Researcher: The target is a bacterial YdhG-like domain-containing protein, with this sequence: MPALDPRIDTYIANSAAFAQPILLHLRAVVHQACPDVAETIKWSKPFFLYQGMLCHMAAFKAHCIFGFWKGEELLAPADNKAGEAMGHFGRLTAVADLPAVDVLESYIWQAMALNAQK

The starting design is a 94-residue minibinder: GRRLRRKMRRFLRAFRRAVAEGKLKEKYRELARLLAEAWAEAKRNGLINAEFEAFLSDAAELIFPSGSDAMRHAMVRFERMSVEELRREVRRLR

Predicted structure:
């Protein structure tokens, strides 16, 4: 059973209609890639923890964001692709603005590995 | 306090200007210093309260969409720092 924080349920429900599917998708992908992930709210925003700060998401009036705590250290799964900036996905207005699930999972696994190091 | 509120507003205004001008990386030292000053003032005076938490939420709403990993890192780092460590950091960032 995934470890879900009901404050994130509330956050998603209170976000704008366009954002709800984006946040639900991101949450699902994070739990699929990292079954041991913990959830919390920090600075009124959802955060994901795995041996430290892993990633975060947020909804604003006109867009969402998703980002990694160690975003500058991540590499693209196949080749270094300049257009899919490491851990930075720009302004999200639909699920289609995100990279494919397997690409997101690769970033999540890299971030988990970075946190597992000392 | 009134002094803390002034520091909080100063940070938010400076950050918004840096975003609008496209100078976030160039202005990192100034922005980080202003944030550290607000943290130091809040901690020194025991003012980690609802008003300060609202400020941190407002700051996060500016910092996180900006894509500045350095400023995101500063937010977490300063939260963990003592008043004395924050004062040293302010001096280092001048």

What is the site like?

Modeller: The target's strands present Lys42, Lys45, Phe47, His56 and Ile65. Its loops add Trp43, Met53, Phe60, Trp69 and His88, and a helix carries Glu72. All structures and binding outcomes here are computed predictions rather than measurements.

Researcher: Which word fits the F64L variant's binding: stronger or weaker?

Modeller: Much stronger, in the prediction. In binder helix 3, Phe64 lies against the target's Trp43, His56 and Ile65, whereas leucine meets Lys45, Phe47 and His56. The pose shifts, adding hydrogen bonds from binder Ser57 to target Lys45, and from binder Pro65 and Arg72 to the target's backbone. The smaller side chain probably lets the helix settle better. This becomes the template, the best design so far and the basis for the next variant.

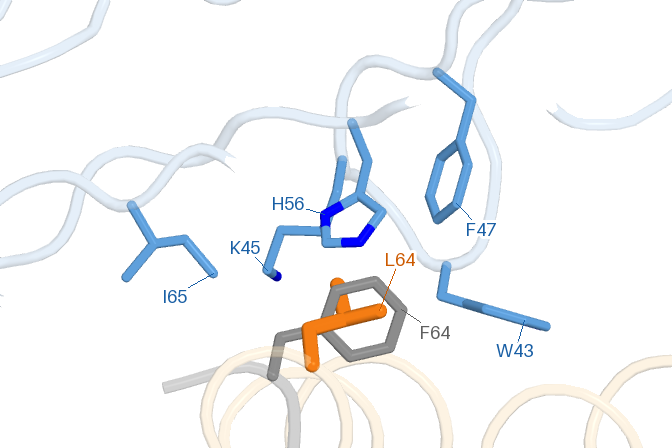
F64L, with the old side chain gray, the new one orange, and target Trp43, Lys45, Phe47, His56 and Ile65 blue. These views use one predicted model apiece and draw its polar contacts as dashes; only those that persist from model to model count as bonds in the text.

Researcher: Assume D69I is introduced. Is binding predicted to drop?

Modeller: No, it is predicted to stay about level, so the template stands. In binder helix 4, Asp69 hydrogen-bonds to the backbone of target Glu72 but sits near its negative charge. Isoleucine removes both bond and repulsion, while binder Arg72 gains a salt bridge to Glu72 and backbone bonds elsewhere disappear. These effects may cancel.

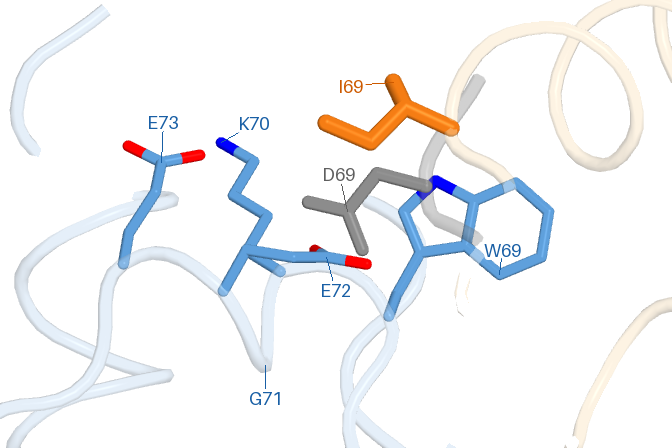
D69I beside target Trp69, Gly71 and Glu72.

Researcher: Characterise the effect of G67K.

Modeller: Favourable: predicted binding improves, and Lys67 joins the template. Glycine in this binder loop only grazes target Glu72, and lysine lightly brushes Glu72 and His88. Such faint contacts explain little, though a positive charge near the glutamate or a less flexible loop might help.

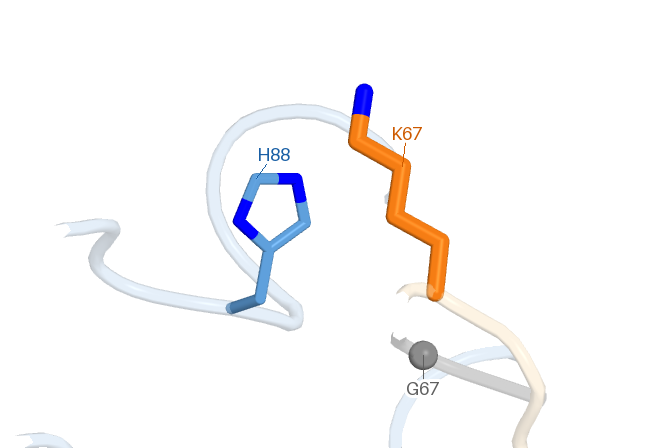
G67K near target His88.

Researcher: If the template acquires D69G, which way does binding move?

Modeller: Probably nowhere; the prediction stays flat, and the template keeps Asp69. Glycine gives up the aspartate's bonds to the backbone of target Gly71 and Glu72, but bonds to Glu72 through its own backbone. The repulsion goes and binder Arg72 again pairs with Glu72, which suggests another even trade.

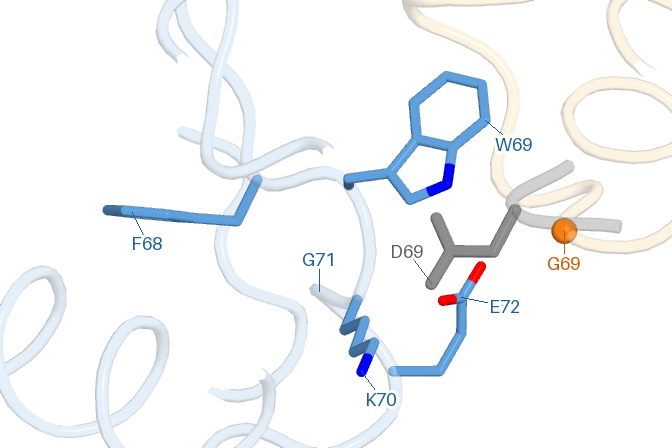
D69G beside target Trp69, Gly71 and Glu72.

Researcher: Should R72F be considered a gain-of-binding variant?

Modeller: No, it is predicted to lose heavily. Arg72, in binder helix 4, rests against target Trp69. Phenylalanine instead contacts the target's Trp43, Phe47, His56 and Ile65 in a different pose. The ring may compete for the patch that binder Leu64 occupies.

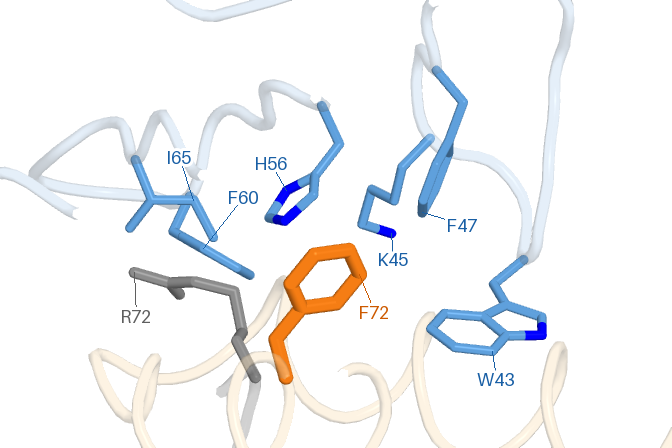
R72F near target Trp43, Phe47, His56 and Ile65, with the old binder laid onto the new pose.

Researcher: Is binding stronger or weaker with L64F?

Modeller: Far weaker, as modelled. The restored phenylalanine reaches target Trp43 and Ile65 but leaves Lys45, and binder Ala60 comes away from Trp43. Reaching more hydrophobic residues apparently cannot make up for a poorer fit.

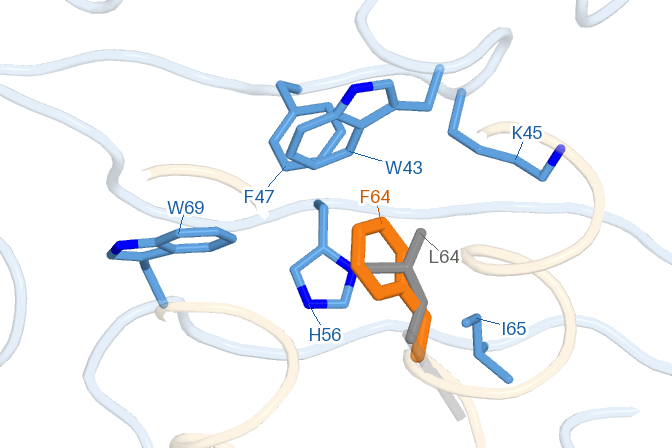
L64F among target Trp43, Lys45, Phe47, His56 and Ile65.

Researcher: Suppose R72Y is introduced. Is binding expected to fall?

Modeller: Yes, it is expected to fall sharply. Where arginine leans on target Trp69, the tyrosine variant cannot be placed reliably, so its contacts are unknown. Taken with R72F, this suggests that an aromatic ring suits the position poorly.

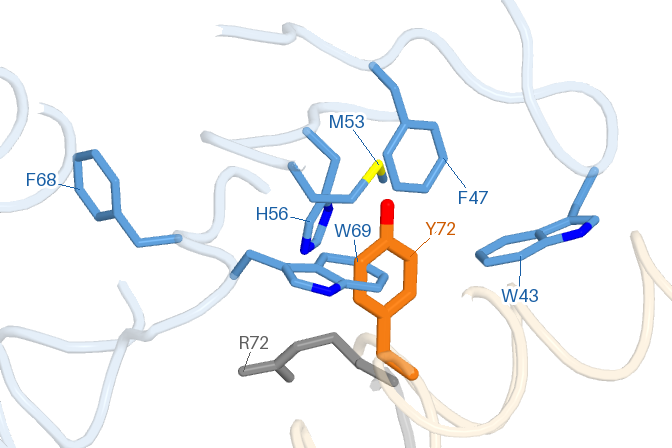
R72Y laid onto the earlier design's pose, near target Trp43, Phe47, His56 and Trp69.

Researcher: How would you characterise E79K?

Modeller: Very unfavourable: predicted binding suffers badly. Glu79, in binder helix 4, forms a salt bridge with target Lys42, while lysine finds no lasting contact. Reversing the charge presumably turns attraction into repulsion.

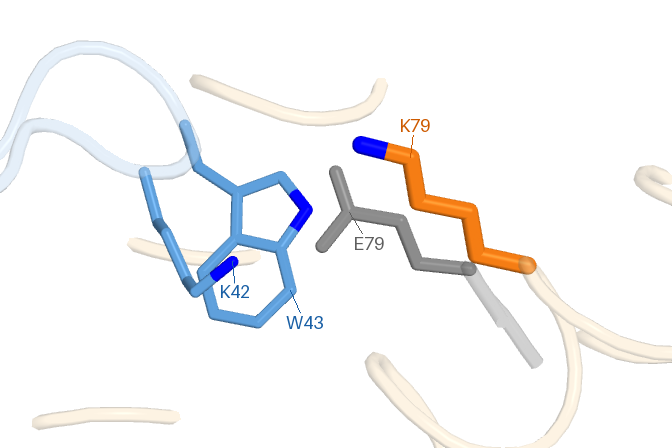
E79K beside target Lys42 and Trp43.

Researcher: If the template takes on K27L/K67G/R87K, where does binding go?

Modeller: Downward, the prediction says. Binder positions 27 and 87, in helices 2 and 5, make no consistent target contact before or after. Gly67 skims target Glu72 and His88 just as lysine does, so the contacts offer no explanation. The loss is consistent with undoing G67K, but the other replacements may contribute.

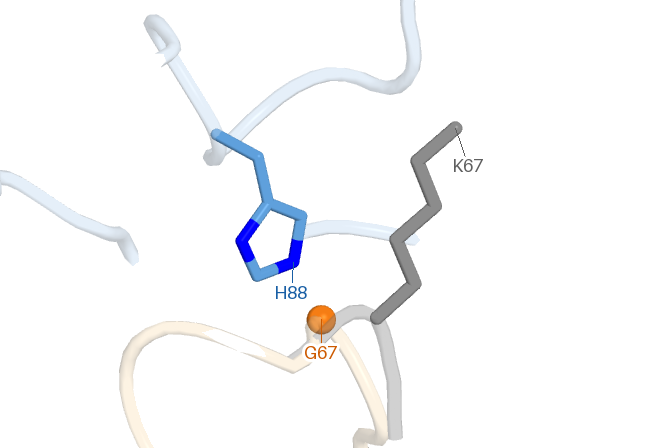
K67G near target His88.

Researcher: Does E79V count as a gain-of-binding variant?

Modeller: No, it shows a large predicted loss, with no dependable pose. Valine cannot form the glutamate's salt bridge to target Lys42. Since neutral and positive replacements both fare badly, the acid itself probably matters.

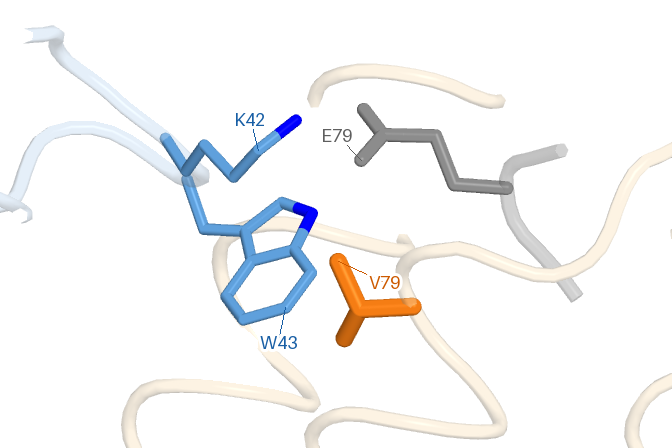
E79V laid onto the earlier design's pose, beside target Lys42 and Trp43.

Researcher: Pick the word for binding with S57I: stronger or weaker?

Modeller: Much weaker, by prediction, and the binder's placement becomes uncertain. Ser57, in binder helix 3, hydrogen-bonds to target Lys45. Isoleucine lacks the hydroxyl and adds bulk, and either could be responsible.

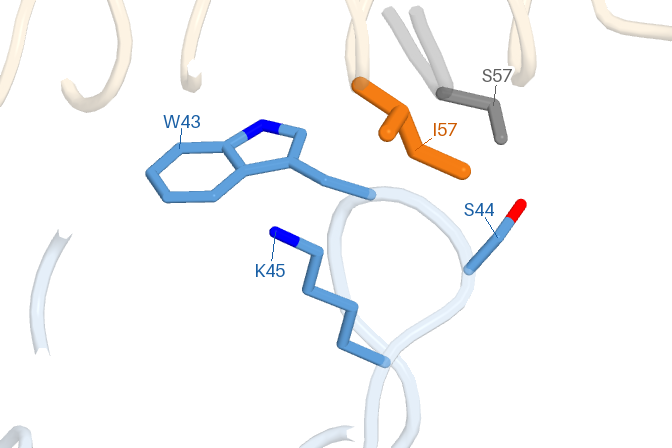
S57I beside target Trp43, Ser44 and Lys45.

Researcher: Assume M75F is made. Does binding drop?

Modeller: Yes, it is predicted to drop. Both side chains lie against target Trp43 from binder helix 4. Elsewhere, binder Asp69 gains a backbone bond to target Glu72, while binder Pro65 leaves target Ile65. Flexible methionine may fit the tryptophan better than a rigid ring does.

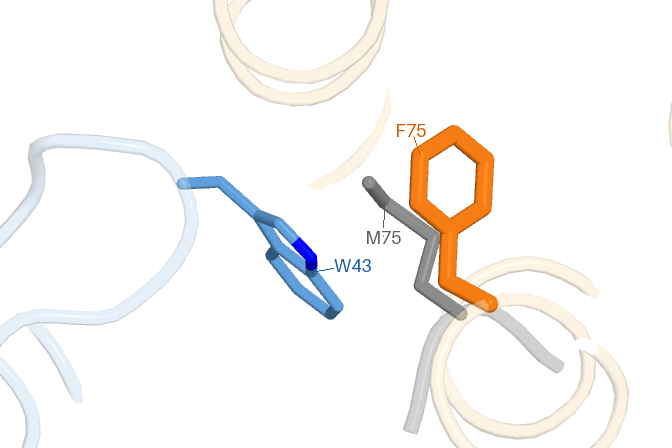
M75F beside target Trp43.

Researcher: Describe the effect of L56F/S57L/K67S.

Modeller: Strongly unfavourable for predicted binding. In binder helix 3, Phe56 keeps the leucine's contact with target Trp43, but Leu57 loses the bond to target Lys45 and merely grazes Trp43 and Ser44. Binder Ser67 keeps only a faint touch on target Glu72. The lost bond echoes S57I, though no single replacement can be blamed.

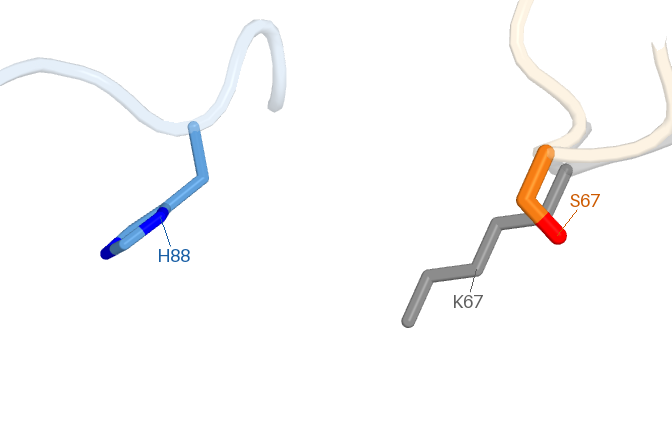
K67S near target His88.

Researcher: Were the template to acquire L64T, which direction would binding move?

Modeller: Steeply downward in the prediction, with no trustworthy pose. Threonine is shorter and more polar than leucine, and probably cannot fill the space against target Lys45, Phe47 and His56. With phenylalanine also disfavoured, this position seems selective about size and shape.

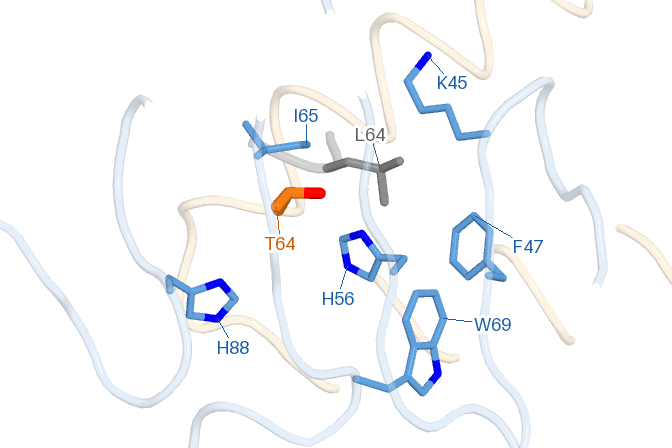
L64T among target Lys45, Phe47 and His56.

Researcher: Should V76Y be considered a gain-of-binding variant?

Modeller: Yes, the predicted gain is large, and Tyr76 enters the template. Valine, in binder helix 4, contacts target Trp43 and Trp69. Tyrosine keeps both and extends to Lys42 and Met53, probably covering surface that valine cannot reach. Binder Ser68 and the backbone of Asp69 also gain hydrogen bonds to target Glu72.

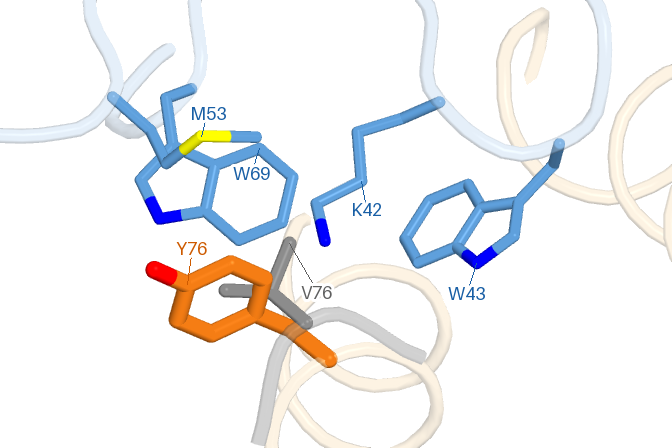
V76Y among target Lys42, Trp43, Met53 and Trp69.

Researcher: Stronger or weaker for D69L?

Modeller: Far weaker, as computed. In this template, binder Asp69 sits against target Lys70, Gly71 and Glu72, hydrogen-bonding to the latter two. Leucine only skims target Trp69 and Glu72. Binder Ser68 loses its bond to Glu72, and binder Ala60 and Leu64 leave target Lys45. New bonds from binder Arg72 and Glu79 apparently do not compensate. Since isoleucine and glycine are tolerated in earlier templates, the cost may depend on the surroundings.

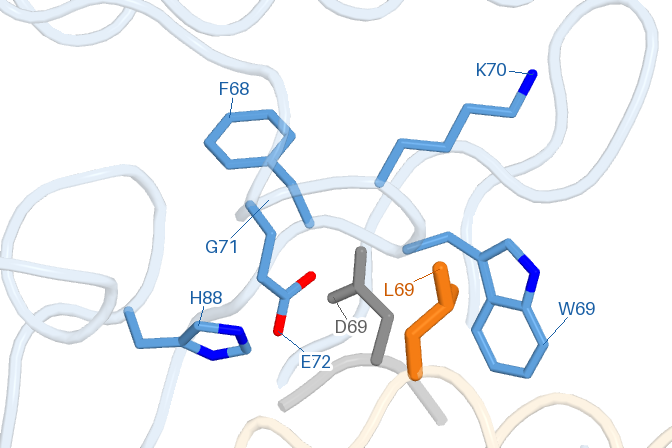
D69L beside target Trp69, Lys70, Gly71 and Glu72.

Researcher: Assume P65E/D69L/R72L is introduced. Is binding predicted to drop?

Modeller: No, it is predicted to rise, and the template takes all three replacements. The pose shifts. In binder helix 3, Pro65 contacts target Ile65 and Ala85 and shares a backbone bond with Gly87, whereas Glu65 lies against target Phe60 and His63. Binder Leu69 trades the aspartate's hydrogen bonds for contact with target Trp69. Binder Leu72 drops the arginine's bond to target His88, keeps His56 and Trp69, and adds Trp43 and Phe47, while binder Leu64 leaves Phe47.

Hydrophobic packing seems to take over from a polar network, with leucine perhaps fitting at 72 where rings do not. D69L alone is harmful, so the benefit belongs to the combination and cannot be assigned to one member.

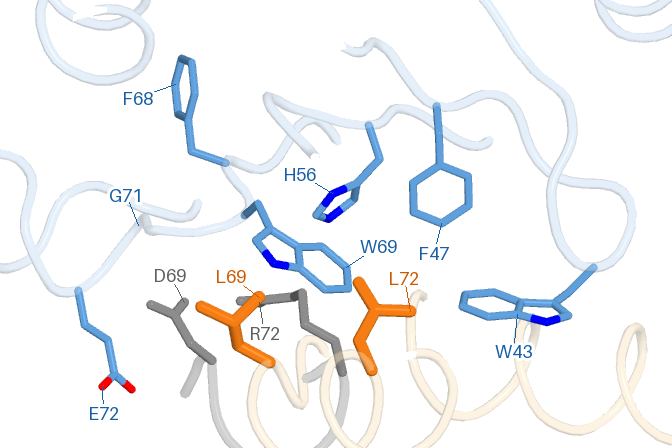
D69L/R72L among target Trp43, Phe47, His56 and Trp69.

Researcher: Characterise the effect of H73Y.

Modeller: Unfavourable: predicted binding suffers greatly. His73, in binder helix 4, rests on target Trp69 and hydrogen-bonds to its backbone. Tyrosine keeps the contact but loses the bond, the pose shifts, and binder Tyr76 leaves target Lys42. The larger ring probably cannot reproduce histidine's bonding geometry.

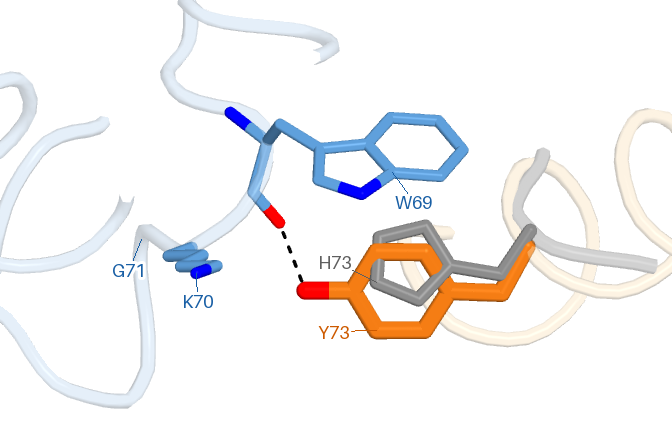
H73Y beside target Trp69, Lys70 and Gly71.

Researcher: Which design ranks best overall?

Modeller: The one carrying F64L/P65E/G67K/D69L/R72L/V76Y. It is predicted to bind far better than the start, with a confidently modelled interface. Its sequence is: GRRLRRKMRRFLRAFRRAVAEGKLKEKYRELARLLAEAWAEAKRNGLINAEFEAFLSDAAELILESKSLAMLHAMYRFERMSVEELRREVRRLR

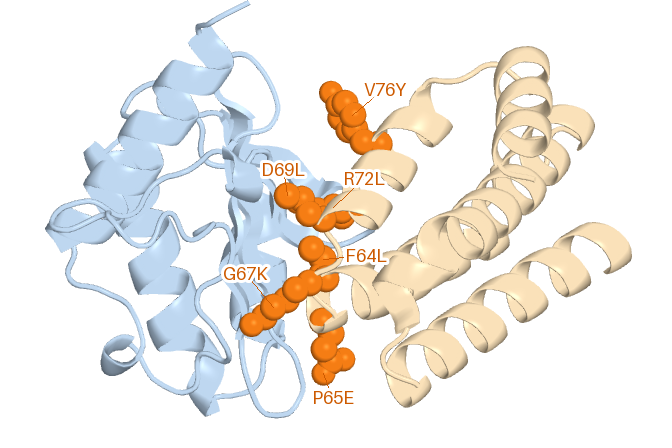
The final complex, with the target pale blue, the binder pale orange and the side chains that differ from the start as orange spheres.

Researcher: What does this target want from a binder?

Modeller: The predictions favour hydrophobic cover from helices 3 and 4. Binder Leu56, Ala60, Leu72, Met75 and Tyr76 gather around target Trp43, and binder Leu69, Leu72, His73 and Tyr76 around target Trp69. Shape matters, with leucine preferred at binder position 64, methionine at 75 and tyrosine at 76. The leucines at 69 and 72 are supported only as a set with Glu65.

Among the binder's polar residues, the predictions favour Glu79 opposite target Lys42, His73 bonding to the backbone of target Trp69, a small serine at 57 and lysine at 67. Binder Glu61 also pairs with target Lys45, though no variant tests it. They argue against aromatic rings at binder positions 64, 72 and 75, threonine at 64, tyrosine at 73, bulky hydrophobic residues at 57, and losing the acid at 79.